# Mutating a minibinder against MjaVIP

The target was the putative type II restriction enzyme MjaVIP (mjaVIRP) from Methanocaldococcus jannaschii.

Target sequence: MLHFGGFIMEINHISKILEKEREEYIRNKVEEYLKQGFSKDDAVNKANQSWRTYIGHRIQDVIYNLLKKFLKDSGLKVTTDKALNNRNLPEELDKVKRLIAINYGEYLFLPDADVIVYKVENNDIKIIAIISVKNSFRERRFETTYWKLKLKESPVTSHIKVFLATPDKDNEISYKCPNGKPKKMRIILEYELDGIYFLKEDFEETEKAKHFGKIVEDIIEISKKL

Starting minibinder: SDLEKRAELLIEFAEYLIRLAEELLEEGRPKFAIEWLKMAVRILQLALELARKNNLDELAERIEKLIERAKELIERAEKIKES

The two are predicted to dock like this:
Amino acid sequence: MLHFGGFIMEINHISKILEKEREEYIRNKVEEYLKQGFSKDDAVNKANQSWRTYIGHRIQDVIYNLLKKFLKDSGLKVTTDKALNNRNLPEELDKVKRLIAINYGEYLFLPDADVIVYKVENNDIKIIAIISVKNSFRERRFETTYWKLKLKESPVTSHIKVFLATPDKDNEISYKCPNGKPKKMRIILEYELDGIYFLKEDFEETEKAKHFGKIVEDIIEISKKL
Amino acid sequence: SDLEKRAELLIEFAEYLIRLAEELLEEGRPKFAIEWLKMAVRILQLALELARKNNLDELAERIEKLIERAKELIERAEKIKES
């Protein structure tokens, strides 16, 4: 295999780059909200909320562009939840949307799928994996596991791999507790999901918990088995 | 060749990072643009190593020009950051 080691190391630096954006972003947003007449406390809260939205979109965009480029030669295609929510979908993307939808009786809902990897063979579409992107786990920390469980309930979607990609900024799942046991959230996420991919250098590495740069090889290997 | 294809993928991703940095410069965010540009340069250096080891001279020359462009953008961004 080619020397992906240097590339994997560079991908680990993404979380550090994102953290360098945070302070200036928040400062600028606080100033903007103060000029709009908000109190200091309200401006700070709004700025932090704005940062969480911004960073989530930034991480998703980087992941999308990385996967789209590096999976292309393996015959794999990549799309996003944003693309699937457009009103005038091309036929191919409309099929992708329908193939990942969860049936709730009269209603169909899309799982939390920031990035979707699929392939096209003989005009048939097969969903390989979905990647959920989480910067932190303060709220909705088990949403990704819920969607994995829902996808497993149907034979049409049970093959879909569900991955979590995260910088884990606040170290909520990266390290063991002081008593040597893994954190409860880490145990549950690692058990239920098909993989956790960290956008940082330092964390407790396991068979399912890996550096993000390894996700390309893992997806390619999975696609060959399907 | 497979090595040439690999170098091309690294170049394509580095070009994306350069475009991202250019957008950040236009938004008045030179500090963040510099970090993405530095990452792009390091990735291009990996591609250059592949190209040189496999005697892909035209590709290596193209990569060197991209590295030069990225470094010029870093210098520009550093001046904007200081003002």
């Amino acid at each position: 295999m080619l020397h992906f080691g240097g590339f994997i190391m560079e991908i680990n630096h993404i979380s550090k780059i994102l953290e360098k954006e945070r302070e200036e972003y928040i400062r600028n947003k606080v100033e903007e909200y103060l000029k709009q007449g908000f109190s200091k406390d309200d401006a700070v809260n709004k700025a932090n909320q704005s940062w969480r939205t911004y960073i989530g979109h930034r991480i998703q965009d980087v992941i999308y562009n990385l996967l789209k480029k590096f999976l292309k030669d393996s015959g794999l295609k990549v799309t996003t939840d944003k693309a699937l929510n457009n009103r005038n979908l091309p036929e191919e993307l409309d099929k992708v949307k329908r193939l990942i939808a969860i049936n709730y009786g009269e209603y169909l809902f899309l799982p939390d799928a920031d990035v979707i990897v699929y392939k096209v063979e003989n005009n048939d579409i097969k969903i390989i994996a979905i990647i959920s992107v989480k910067n932190s786990f303060r709220e909705r920390r088990f949403e990704t596991t819920y969607w994995k469980l829902k996808l497993k309930e149907s034979p049409v979607t049970s093959h879909i791999k569900v991955f979590l990609a995260t910088p884990d900024k606040d170290n909520e799942i990266s390290y063991k507790c002081p008593n040597g046991k893994p954190k409860k959230m880490r145990i549950i996420l690692e058990y239920e999901l098909d993989g956790i991919y960290f956008l940082k250098e330092d964390f407790e590495e396991t068979e399912k918990a890996k550096h993000f740069g390894k996700i390309v090889e893992d997806i390619i290997e999975i696609s060959k088995k399907l | 060749s497979d090595l040439e294809k690999r170098a091309e993928l690294l170049i394509e991703f580095a070009e994306y990072l350069i475009r991202l940095a250019e957008e950040l410069l236009e938004e008045g965010r030179p500090k963040f643009a510099i970090e993405w540009l530095k990452m792009a340069v390091r990735i291009l250096q990996l591609a250059l190593e592949l190209a040189r080891k496999n005697n892909l001279d035209e590709l290596a020359e193209r990569i060197e020009k991209l590295i030069e462009r990225a470094k010029e953008l870093i210098e520009r961004a550093e001046k904007i950051k200081e003002s």

All structures and binding outcomes here were predicted by computer, and none has been measured.

## Isoleucine in place of Leu9, phenylalanine in place of Ile43

The binder's Leu9 rested on target Phe70, and its Ile43 on target Phe7 and Glu10. Introducing both mutations brought no real shift in predicted binding, so the starting design remained the incumbent.

Ile9 kept the same partner and Phe43 also reached target Ile11, but binder Leu10 and Phe13 lost touch with Phe7. The gains and losses may have cancelled.

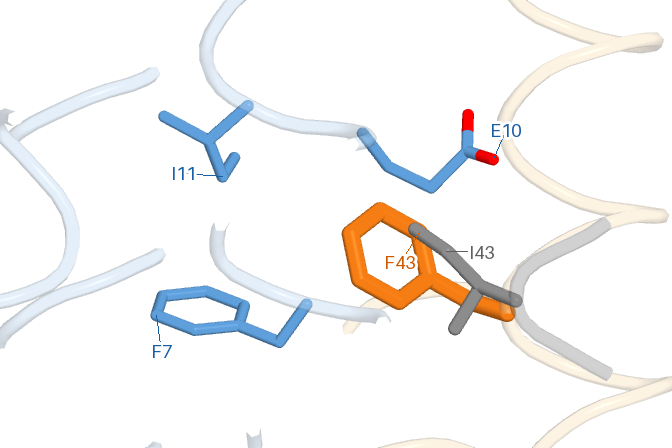
Phenylalanine in place of Ile43 near target Phe7, Glu10 and Ile11, with the old side chain gray, the new one orange and target residues blue. Only one of the repeated predictions is pictured each time, with dashes for its possible hydrogen bonds; the text counts only contacts that most of the models share.

## Phenylalanine in place of Met39

Met39, on the binder's second helix, lay against target Glu10, Ile11, Ile14 and Ile17. The change seemed to hurt predicted binding and was dropped.

The ring touched the same residues, while binder Phe13 lost target Phe7. A rigid, bulky side chain may have fitted here only by displacing its neighbours.

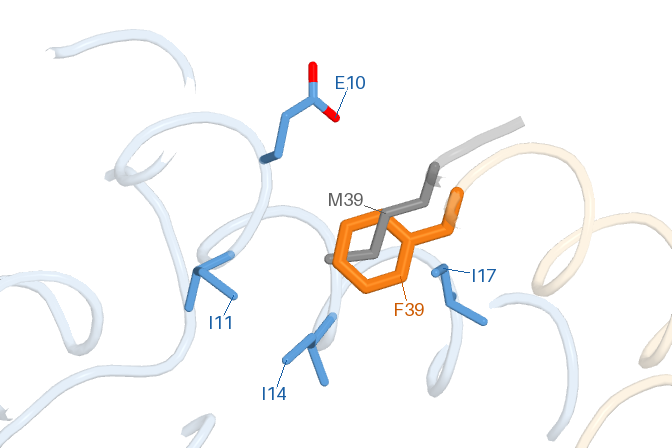
Phenylalanine in place of Met39, with target Glu10, Ile11, Ile14 and Ile17.

## Glutamate in place of Lys5, methionine in place of Leu20

On the binder's first helix, Lys5 grazed target Asp73 and Leu20 grazed target Arg58. By the model's reckoning, this mutant bound far more weakly than the incumbent, which stayed.

The mutant could not be placed reliably on the target, so its contacts offered no explanation. Repulsion between Glu5 and Asp73 was plausible, but either mutation could have been responsible.

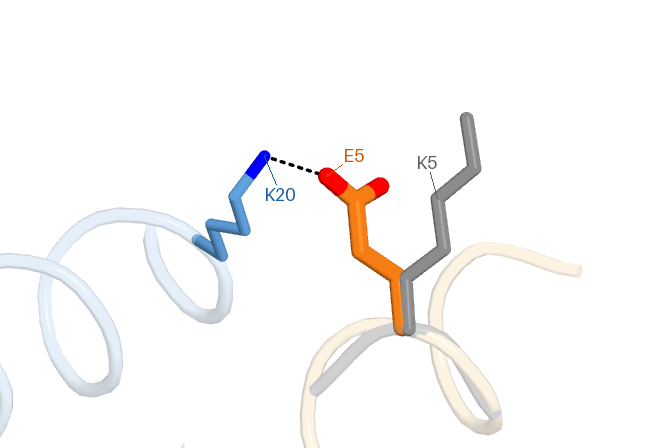
Glutamate in place of Lys5, with the old binder laid onto the new pose and target Lys20 drawn.

## Phenylalanine in place of Arg6, glutamine of Leu9, leucine of Met39, methionine of Leu46

The binder's Arg6 touched target Phe4, Leu9 touched Phe70, Met39 spanned the target helix from Glu10 to Ile17, and Leu46 met Gly6. Adding these mutations was expected to make binding far tighter, and the mutant became the incumbent.

Gln9 still leaned on target Phe70, but also hydrogen-bonded to its backbone and to Asp73, which a leucine side chain cannot do. Phe6 touched target Phe4 and Phe70, and the longer Met46 added Phe7 and Glu10. Leu39 kept only Glu10 and Ile17. New hydrogen bonds and wider nonpolar coverage probably contributed, though no single mutation could be credited.

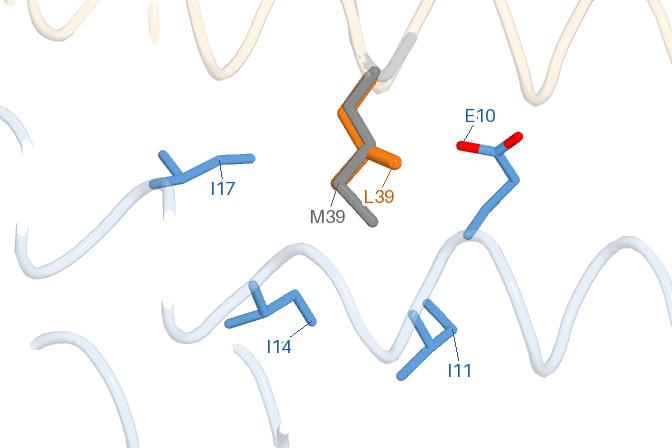
Leucine in place of Met39, with target Glu10, Ile11, Ile14 and Ile17.

## Arginine in place of Phe6, tyrosine in place of Ile43

Binder Phe6 sat against target Phe4 and Phe70, while Ile43 now had no consistent partner. Introducing this pair gave a probable decline in predicted binding, and it was not kept.

Arg6 only brushed Phe4. Tyr43 met target Phe7 and Glu10 and hydrogen-bonded to the backbone of Phe7 and Ile11. Burying its hydroxyl may have cost more than those bonds repaid, though the loss of Phe6 could also have mattered.

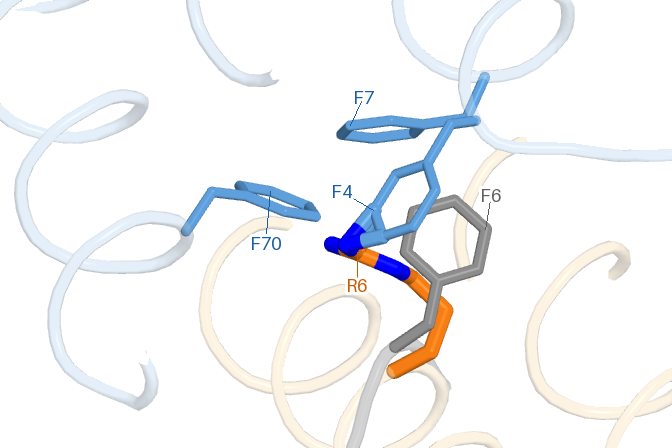
Arginine in place of Phe6, with target Phe4, Phe7 and Phe70.

## Arginine in place of Phe6, leucine of Glu27, phenylalanine of Ile43

Of these binder residues, only Phe6 had steady contacts, with target Phe4 and Phe70. The changes seemed to help predicted binding slightly, and all were carried forward.

Arg6 merely grazed target His3 and Leu27 found no partner, but Phe43 settled against target Phe7, Glu10 and Ile11. A ring without a hydroxyl may have suited this largely nonpolar patch. Still, Phe43 had brought no gain alongside Ile9, so any benefit appeared to depend on context.

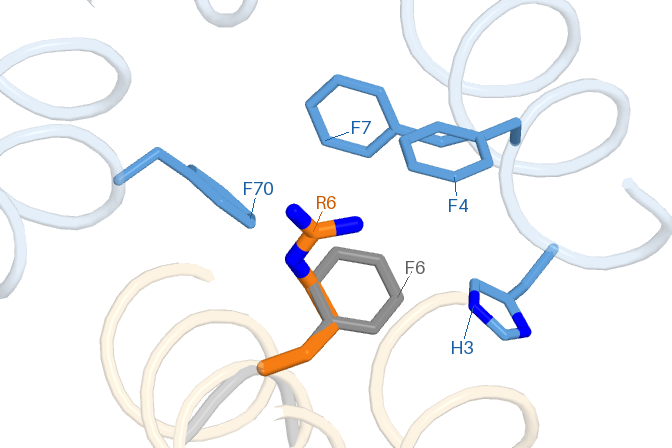
Arginine in place of Phe6, with target His3, Phe4, Phe7 and Phe70.

## Glutamate in place of Leu27, tryptophan in place of Phe43

Binder Leu27 lay outside the interface, and Phe43 touched target Phe7, Glu10 and Ile11. The model rated this mutant a weaker binder than the incumbent, and it was discarded.

Trp43 kept those contacts and reached target Phe70, which binder Phe13 lost. The larger ring probably crowded a site that was already occupied.

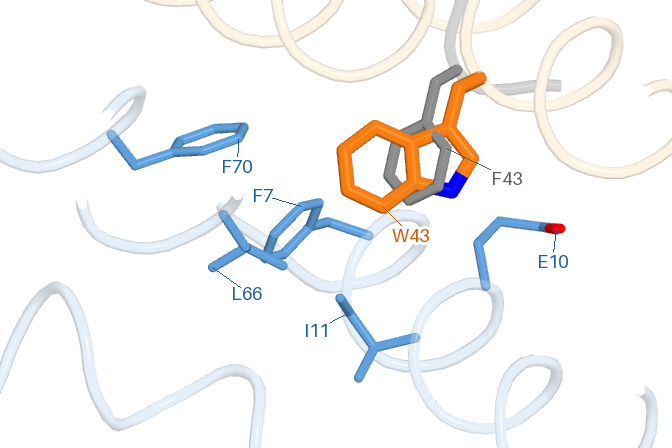
Tryptophan in place of Phe43, with target Phe7, Glu10, Ile11, Leu66 and Phe70.

## Histidine in place of Lys5, glutamate in place of Leu27

Binder Lys5 rested on target Asp73, while Leu27 had no partner. Adding these mutations was predicted to make little difference to binding, so the incumbent stood.

His5 preserved the Asp73 contact, suggesting that lysine was not essential. Glu27 stayed out of the interface, and its apparent harmlessness pointed to tryptophan as the previous mutant's problem.

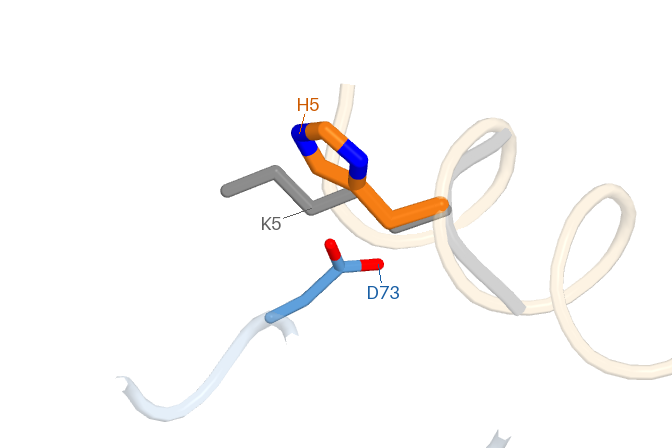
Histidine in place of Lys5, with target Asp73.

## Tryptophan in place of Arg6, valine in place of Arg29

Binder Arg6 skimmed target His3, and Arg29, in a binder loop, formed a salt bridge with target Glu21. Introducing both mutations brought a decline in predicted binding, and neither was kept.

Trp6 spread over target His3, Phe4, Phe7 and Phe70, but binder Lys5 and Gln9 lost their hold on Asp73. Val29 gave up the salt bridge and hardly reached the target. The lost polar interactions may have outweighed the extra aromatic contact.

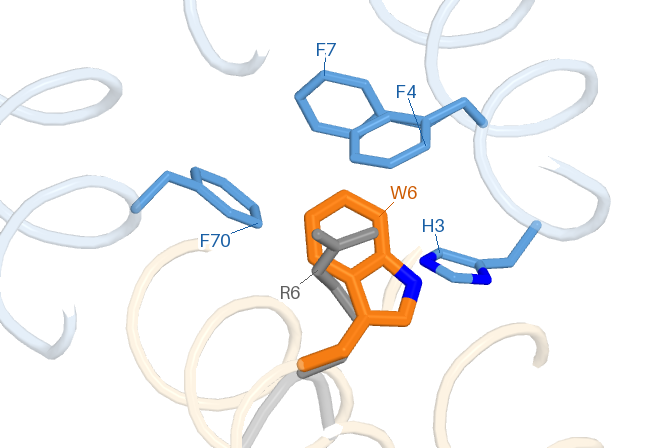
Tryptophan in place of Arg6, with target His3, Phe4, Phe7 and Phe70.

## Lysine in place of Gln9, glutamate in place of Leu27

Binder Gln9 hydrogen-bonded to target Asp73 and the Phe70 backbone, while Leu27 remained unengaged. The changes seemed to hurt modelled binding, and the incumbent stayed.

Lys9 still touched Phe70 and formed a salt bridge with Asp73, but the glutamine's hydrogen bonds disappeared, as did binder Lys5's contact with Asp73. Since Glu27 had been tolerated before, the likely lesson was that a well-placed amide served better than an opposite charge.

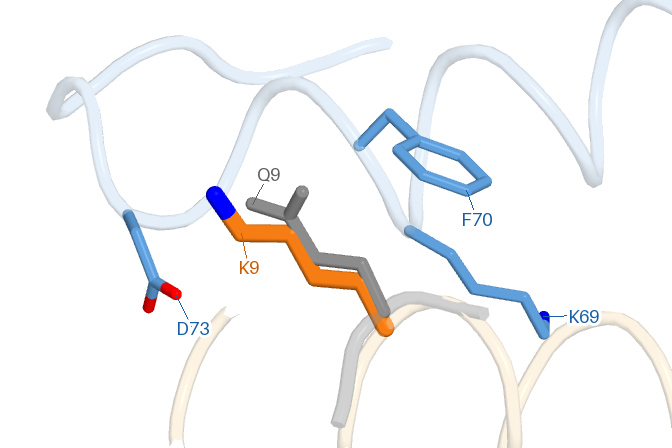
Lysine in place of Gln9, with target Lys69, Phe70 and Asp73.

## Isoleucine in place of Phe32, glutamate in place of Lys38

On the binder's second helix, Phe32 touched only target Glu21, and Lys38 had no lasting contact. By the model's reckoning, this mutant was a slightly stronger binder, and it became the incumbent.

Ile32 nestled against target Ile17, Lys20 and Glu21, so its compact, branched shape may have fitted the helix better. Glu38 found no partner, although a longer-range effect of its charge could not be excluded.

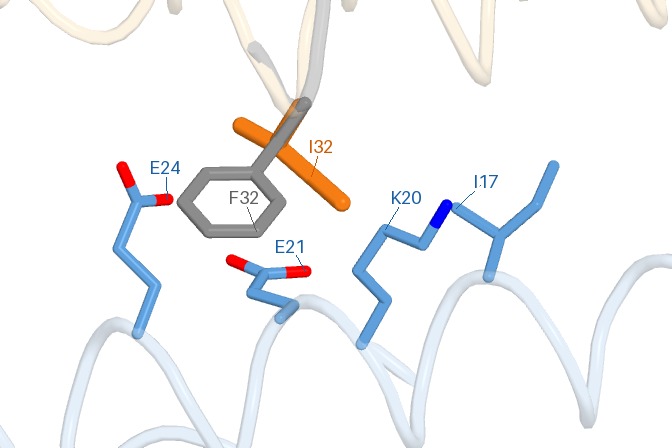
Isoleucine in place of Phe32, with target Ile17, Lys20, Glu21 and Glu24.

## Tyrosine in place of Leu24, glutamate of Leu27, lysine of Glu38

Binder Leu24 only just reached target Glu21, Tyr54 and Arg58, while Leu27 and Glu38 lay clear. Adding these mutations was expected to leave binding about the same, and they were not adopted.

Tyr24 hydrogen-bonded to each of those target residues. Such polar groups can also bond to water, which may explain why the new bonds earned so little.

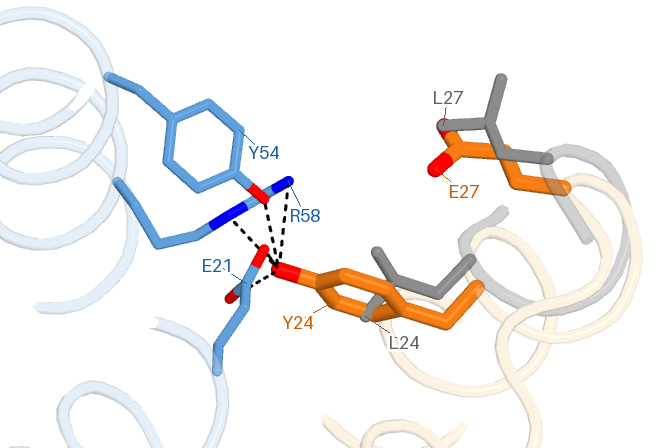
Tyrosine in place of Leu24 and glutamate in place of Leu27, with target Glu21, Tyr54 and Arg58.

## Leucine in place of Trp36

Binder Trp36 covered target Ile14, Ile17 and Leu18. Introducing leucine gave a slight decline in predicted binding, so tryptophan stayed.

Leu36 reached only Ile17 and was probably too small for this hydrophobic patch. Binder Phe13 picked up target Ile11 and Ile14, perhaps softening the loss.

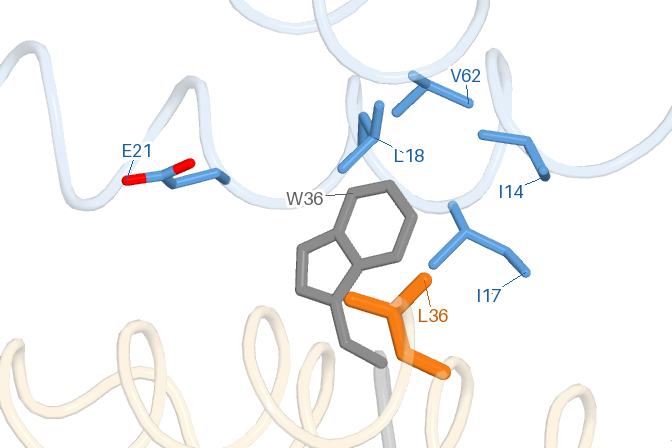
Leucine in place of Trp36, with target Ile14, Ile17, Leu18, Glu21 and Val62.

## Tyrosine in place of Leu24, glutamate in place of both Leu27 and Lys53

Binder Leu24 lightly touched target Glu21, Tyr54 and Arg58, and neither Leu27 nor Lys53 had a steady partner. The changes seemed to do almost nothing to predicted binding and were left out.

Tyr24 made the same hydrogen bonds as before, while binder Leu50 met target His3 and Glu53 grazed it. Again, the added bonds may simply have replaced bonds to water.

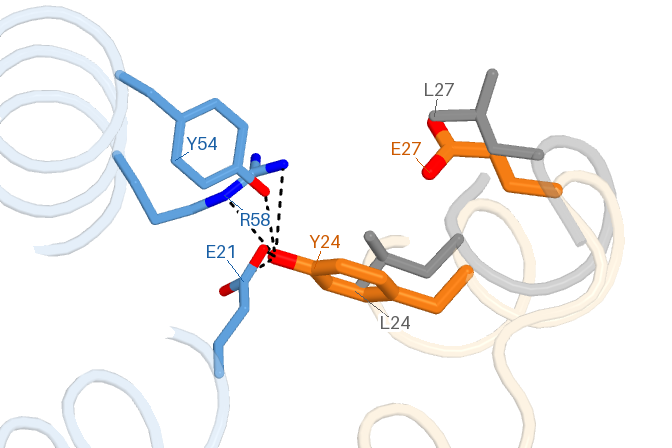
Tyrosine in place of Leu24 and glutamate in place of Leu27, near target Glu21, Tyr54 and Arg58.

## The final design

The best design was the mutant that introduced Ile32 and Glu38. It also carried Gln9, Leu27, Leu39, Phe43 and Met46, with position 6 back to arginine. Its interface was modelled with confidence, and it was predicted to bind far better than the starting design.

Final sequence: SDLEKRAEQLIEFAEYLIRLAEELLELGRPKIAIEWLELAVRFLQMALELARKNNLDELAERIEKLIERAKELIERAEKIKES

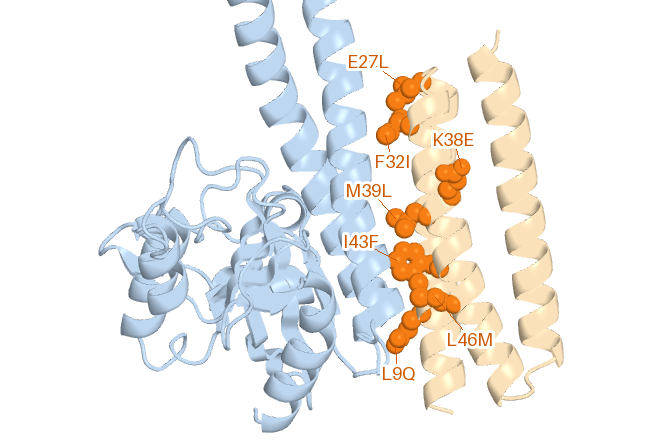
The final complex, with the target pale blue, the binder pale orange and side chains that differ from the start as orange spheres.

## What this target wants from a binder

The predictions favored well-sized nonpolar side chains along the binder's second helix, facing the target from Phe7 to Leu18. Trp36 had the most direct support, while Ile32, Leu39, Phe43 and Met46 each arrived with other mutations. They also favored glutamine at position 9, bonding to target Asp73 and the Phe70 backbone, and possibly Arg29 paired with target Glu21.

Binder Leu10, Phe13 and Tyr16 supplied further packing, and Glu12, Glu35 and Arg42 formed salt bridges with target Lys72, Lys20 and Glu10, respectively. None of these was mutated, so their importance went untested.

The predictions disfavored extra bulk (phenylalanine at binder position 39, tryptophan at 43), leucine at 36, lysine at 9 and probably tyrosine at 43. They also argued against Trp6 with Val29 and, most strongly, Glu5 with Met20. Position 27 seemed to matter little, and extra hydrogen bonds at 24 brought no evident gain. Overall, they favored covering the target's hydrophobic surface without crowding it or disturbing the polar bonds beside it.